Changes to a nanobody against corrinoid protein DSY3155

The target is the B12-binding domain of corrinoid protein DSY3155 from Desulfitobacterium hafniense.

Target sequence: KGKIVLGTVEGDIHDIGKNITGAMFTAAGYKVIDLGTDIKAEGFVAKAQEVGADIIGASALLTTTMIKQKELIEYLKEKNLRDSYKVLVGGGPTSQVWADEIGADGWAETADDAVELANKILGK

Starting nanobody, numbered sequentially along the chain: QLQLVESGGGLVQAGGSMRLSCAASRNLDDDSVGWHRQAPGKQRELVAKILYGTTYYADSVKGRFTISRDNTKNTVYLQMNSLKVEDTAVYYCAAFIFEEIEWYWGQGTQVTVSS

The predicted pose of the binder on its target:
Amino acid sequence: KGKIVLGTVEGDIHDIGKNITGAMFTAAGYKVIDLGTDIKAEGFVAKAQEVGADIIGASALLTTTMIKQKELIEYLKEKNLRDSYKVLVGGGPTSQVWADEIGADGWAETADDAVELANKILGK
Amino acid sequence: QLQLVESGGGLVQAGGSMRLSCAASRNLDDDSVGWHRQAPGKQRELVAKILYGTTYYADSVKGRFTISRDNTKNTVYLQMNSLKVEDTAVYYCAAFIFEEIEWYWGQGTQVTVSS
Repeated sequence: KGKIVLGTVEGDIHDIGKNITGAMFTAAGYKVIDLGTDIKAEGFVAKAQEVGADIIGASALLTTTMIKQKELIEYLKEKNLRDSYKVLVGGGPTSQVWADEIGADGWAETADDAVELANKILGK
Repeated sequence: QLQLVESGGGLVQAGGSMRLSCAASRNLDDDSVGWHRQAPGKQRELVAKILYGTTYYADSVKGRFTISRDNTKNTVYLQMNSLKVEDTAVYYCAAFIFEEIEWYWGQGTQVTVSS
């Protein structure tokens, strides 16, 4: 159904919501490659390239780490890879406005929303 | 605090061109900056925005309007070509400041396109 690289951004160690989201993706038929927490932009992208991911999902649970989601997107642009991956963002302090302004492909408030969003984005 | 000041508006004939400027009171190199407009009786709409080298344009202005920035002057420009009567509106400069998670708005400048 698709491959998803999922992780919590650099400087952030929260994983409960991410783990629930990963389980929901797996139940929906996605192959989830979970990077864990405290993942640098380089780490998200290197793994996405290695496995041929369709989606990169980045979680941030602190207002001070949300900026790392923006850095991930800018890193993809610097490497000329932005169009190669759909980027979904989530986590408690994030919002649709935040996702739109950083240039993400979508924002998910809940694990269920994340699955619906991935289905929509990949045309499933 | 951030202040945004628009200039360059006025009256122009259909088919003409006009350039709007937005001067910021501080550096906005790392933030999202753009132009919104509000025509009489309509809701405010996003026209164009720029973040670093990435731009967005509303479908109604693609190919006619160009957003650009001069980081040495803390200024963002909107070049409007092939103007139509439908482009008549108050044009607002707006910035979304990522570190504050907050919007800042200018006072607006009137653009009137006459037939």

All structures and effects on binding described here come from computation, not from measurement.

Step 1. L51H+F96L is expected to reduce affinity greatly relative to the starting design. In that design, binder Leu51 in CDR2 rests against target Lys70, and binder Phe96 in CDR3 lies against target Trp98 and Glu101. The changed nanobody cannot be placed reliably on the target, so its contacts are unknown. A more polar side chain at 51 and a smaller one at 96 could each weaken the packing against these helical residues, but their effects cannot be separated. The starting design remains the incumbent.

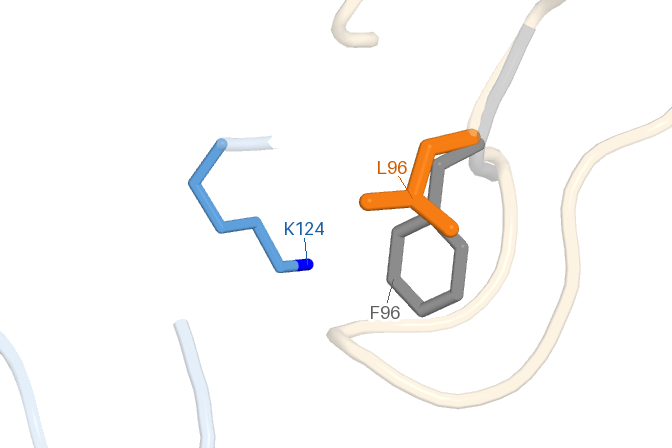
F96L with target Lys124, the old binder overlaid on the new pose; close-ups show the old side chain in gray, the new one in orange and target residues in blue. Only one of the repeated predictions is pictured each time, with dashes for its possible hydrogen bonds; the text goes by what most predictions agree on, which may be fewer bonds.

Step 2. With T54D+F98I, predicted affinity falls sharply. The incumbent's Thr54 in CDR2 forms a hydrogen bond to target Lys77, while its Phe98 in CDR3 sits among target Lys70, Trp98, Glu101 and Ile102. The variant has no dependable pose and is dropped. Isoleucine is hydrophobic but may be unable to span the surface that a flat ring covers, although the aspartate could also contribute.

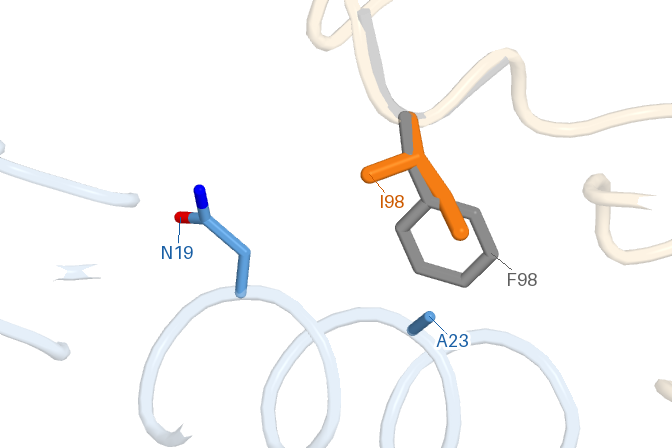
F98I with target Asn19 and Ala23, the old binder overlaid on the new pose.

Step 3. W103Y is expected to enhance affinity by a large margin. Binder Trp103 in CDR3 leans on target Glu101. Tyrosine keeps that contact, adds a hydrogen bond to the same glutamate and reaches target Val97, while binder Ile101 gains contact with target Trp98. The likely advantage is that tyrosine combines an aromatic face with a hydroxyl well suited to a carboxylate. This design becomes the incumbent.

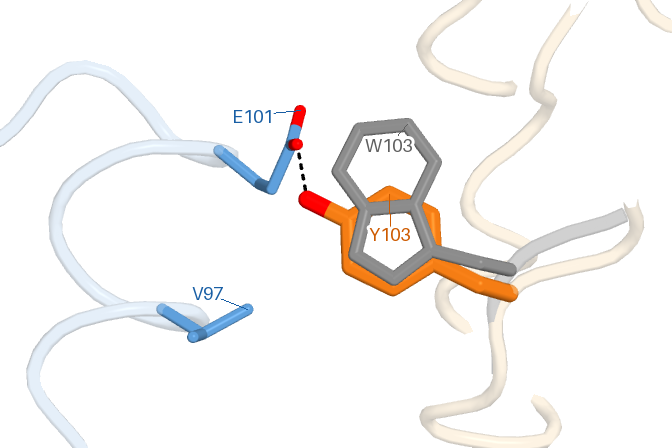
W103Y with target Val97 and Glu101.

Step 4. F98Q is predicted to be severely damaging. It removes the binder ring that touches target Lys70, Trp98, Glu101 and Ile102, and no credible bound arrangement remains. Because the change is made alone, it shows that the modelled complex depends on this position. A polar, flexible amide is presumably a poor partner for tryptophan, isoleucine and the hydrocarbon stems of the two charged residues. Phe98 stays.

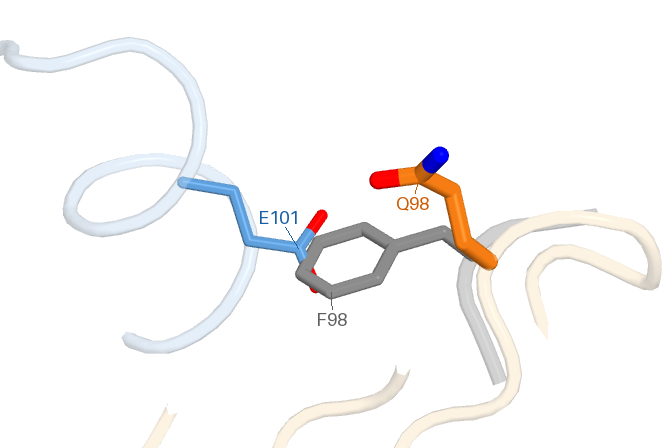
F98Q with target Glu101, the old binder overlaid on the new pose.

Step 5. Predicted affinity decreases steeply with Y52R+F98I. In the incumbent, Tyr52 in CDR2 hydrogen-bonds to target Lys70 and lies against target Glu74. Arginine would bring positive charge near that lysine, while isoleucine again removes the ring at binder position 98. Either could be harmful, and the new placement is too uncertain to tell them apart. Neither change is kept.

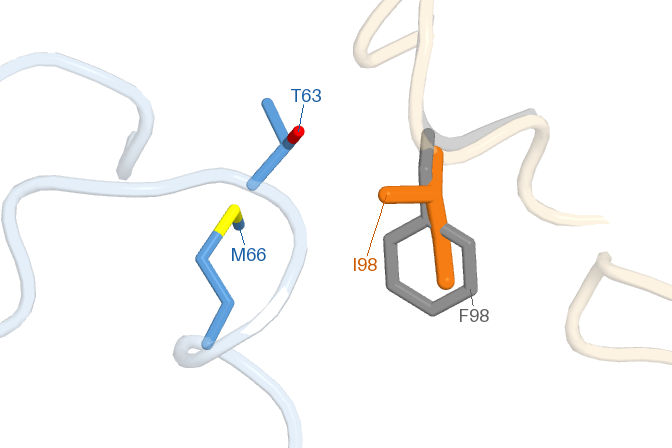
F98I with target Thr63 and Met66, the old binder overlaid on the new pose.

Step 6. K49Y+F98L is expected to reduce affinity heavily. Binder Lys49 in CDR2 makes a salt bridge with target Glu101 and a hydrogen bond to the backbone of target Asp100. Tyrosine cannot supply that charge, and leucine lacks the broad face of binder Phe98. The variant finds no trustworthy pose, which fits a need for the ring, the lysine or both. The incumbent stands.

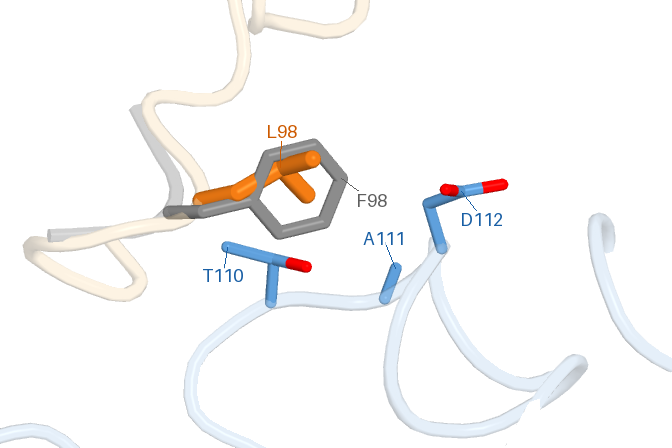
F98L with target Thr110, Ala111 and Asp112, the old binder overlaid on the new pose.

Step 7. After T54D+Y103L, predicted affinity falls a long way. Binder Asp54 replaces threonine's hydrogen bond to target Lys77 with packing and a salt bridge, but binder Leu103 makes no lasting contact where tyrosine engages target Val97 and Glu101. Binder Leu51 also loses its packing against target Lys70, as does binder Tyr52 against target Glu74, although binder Phe96 now reaches target Val97. The losses appear to outweigh an attractive new charge pair. Both changes are discarded, and the effect of Asp54 alone is unresolved.

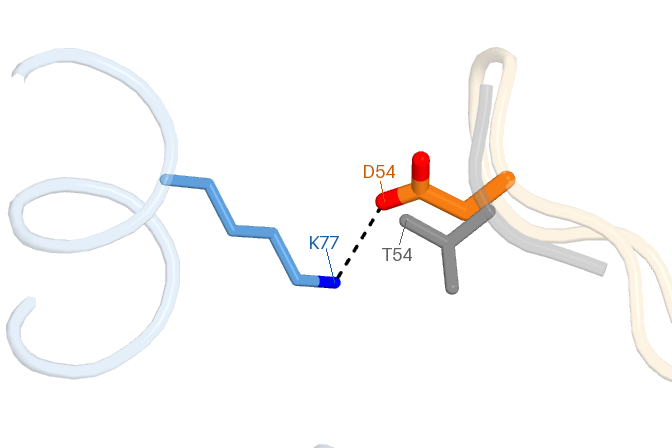
T54D with target Lys77.

Step 8. Y52L+I101V is predicted to be strongly damaging. Binder Leu52 only grazes target Glu74 and lacks tyrosine's hydrogen bond to target Lys70. In CDR3, Ile101 touches target Thr63, Met66 and Trp98, whereas the shorter valine retains only Trp98. The hydrogen bond from binder Thr54 to target Lys77 also disappears, while binder Phe96 gains target Val97. Reduced reach at either changed position may explain the result, and the incumbent is retained.

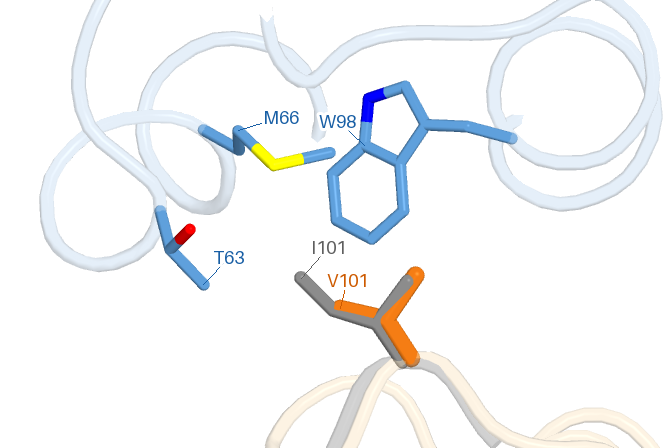
I101V with target Thr63, Met66 and Trp98.

Step 9. With G53S+E99D, predicted affinity rises slightly. Neither binder position 53 in CDR2 nor 99 in CDR3 holds a consistent contact with the target before or after, so the contacts do not explain the gain. Both changes join W103Y in the new incumbent.

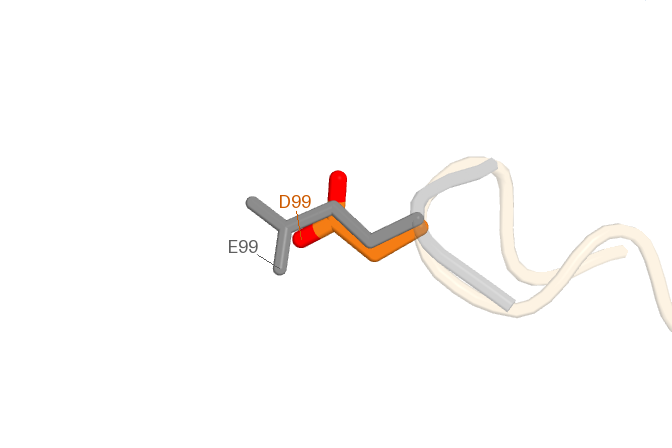
E99D, with no target residue near enough to be drawn.

Step 10. I97V is predicted to be tolerated, leaving affinity about the same. This CDR3 position has no persistent contact with the target as either isoleucine or valine. That is probably why trimming it matters little, even though it lies between binder Phe96 and Phe98. The incumbent keeps Ile97.

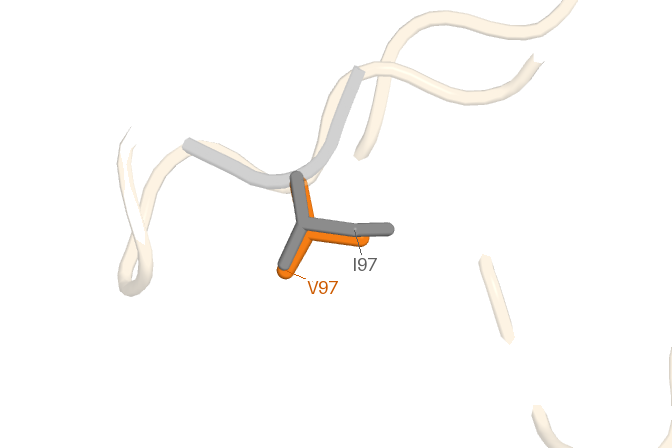
I97V, with no target residue close enough to show.

Step 11. F96Y brings a large decrease in predicted affinity. Binder Tyr96 keeps phenylalanine's contacts with target Trp98 and Glu101 and adds Val97. Binder Ser32, Leu51 and Tyr52 also gain packing against target Glu101, Ile102 and Lys70, respectively. However, binder Tyr103 loses its packing against target Val97 and Glu101, and binder Ile101 parts from target Trp98. The added hydroxyl may unsettle the neighbouring CDR3 side chains at a cost that the new contacts do not repay. Phe96 is kept.

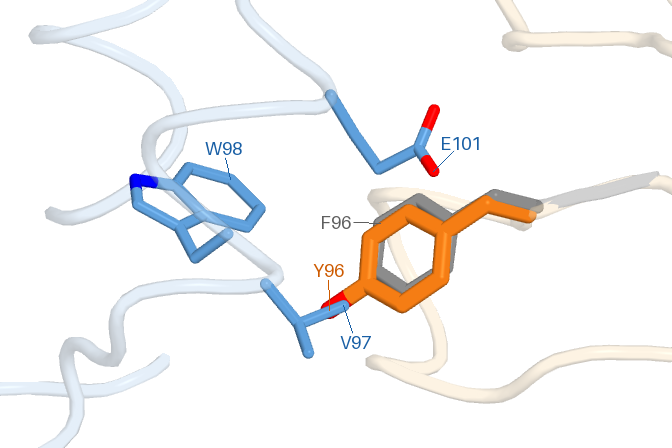
F96Y with target Val97, Trp98 and Glu101.

Step 12. F96N+I101N is expected to reduce affinity drastically. Between them, the incumbent's Phe96 and Ile101 cover target Thr63, Met66, Trp98 and Glu101. Small polar amides probably suit this largely nonpolar packing badly, though the lack of a reliable pose leaves the share of each change unclear. The incumbent is unchanged.

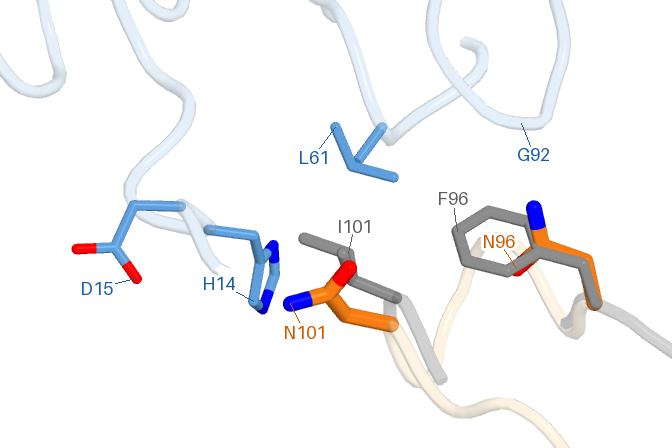
F96N+I101N with target His14, Asp15, Leu61 and Gly92, the old binder overlaid on the new pose.

Step 13. Predicted affinity increases a little with L28I+D31E. Both are conservative changes in CDR1, and neither the old nor the new residues engage the target steadily. The contacts offer no reason for the improvement. The pair is carried forward into a new incumbent.

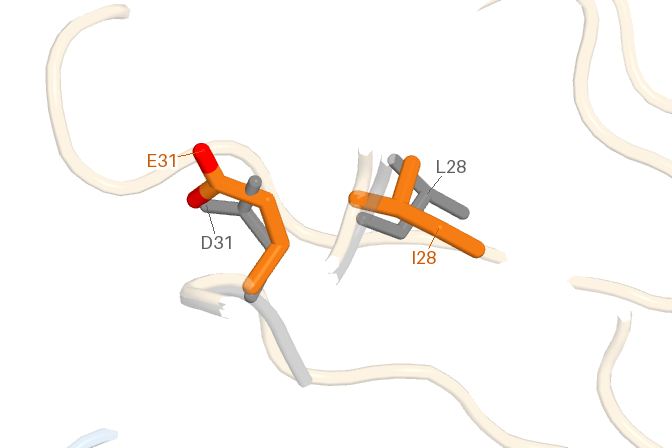
L28I+D31E, with no target residue within drawing range.

Step 14. S32R+D99F is predicted to be highly damaging. Binder Ser32 in CDR1 hydrogen-bonds to target Glu101, and binder Asp99 in CDR3 just brushes target Ile67. An arginine near a glutamate and a phenylalanine near an isoleucine look complementary, yet the variant has no convincing placement. One or both may be too bulky for the space or may distort the loops. The incumbent stays.

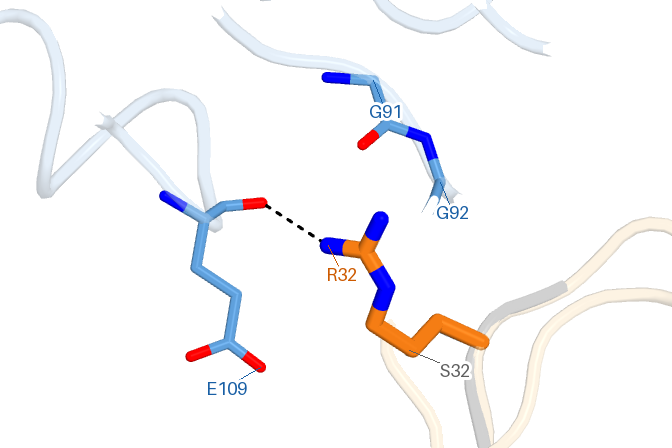
S32R with target Gly91, Gly92 and Glu109, the old binder overlaid on the new pose.

The best design overall is the incumbent from step 13, which carries L28I+D31E+G53S+E99D+W103Y. Its predicted affinity is far above that of the start, with W103Y providing the largest gain, and its interface is modelled with moderate confidence.

Final sequence: QLQLVESGGGLVQAGGSMRLSCAASRNIDDESVGWHRQAPGKQRELVAKILYSTTYYADSVKGRFTISRDNTKNTVYLQMNSLKVEDTAVYYCAAFIFDEIEYYWGQGTQVTVSS

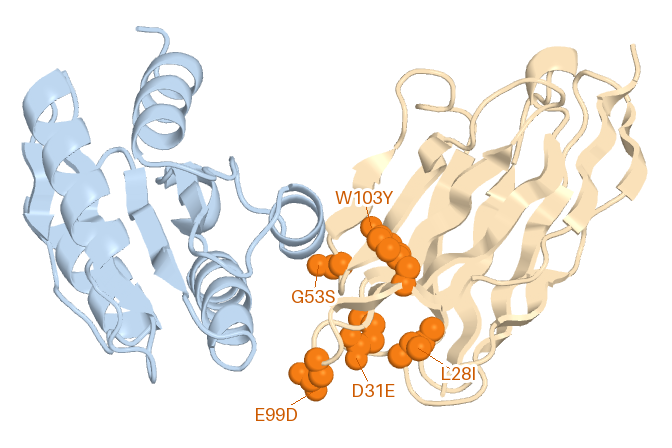
The whole final complex, with the target in pale blue, the binder in pale orange and the side chains that differ from the start as orange spheres.

The predictions favor a binder that lays aromatic CDR3 side chains against the mostly helical surface around target Lys70, Trp98 and Glu101. Single changes give the clearest evidence, favoring phenylalanine over glutamine at binder position 98, phenylalanine over tyrosine at 96, and tyrosine over tryptophan at 103, where the side chain both packs and hydrogen-bonds. Binder Ile101 extends the nonpolar contact to target Thr63 and Met66.

Around this core, the favored design meets target Glu101 with a small hydrogen-bonding Ser32 and a positive Lys49. Its Leu51 and Tyr52 cover target Lys70 and Glu74, and its Thr54 hydrogen-bonds to target Lys77. Support for these residues and for Ile101 is less direct, because each is changed only as part of a pair.

The predictions argue against giving up the rings at binder positions 96, 98 and 103, making 96 or 98 more polar, or accepting a new salt bridge at the expense of established packing. Conservative changes away from the contacts are expected to be tolerated and to bring slight gains at most.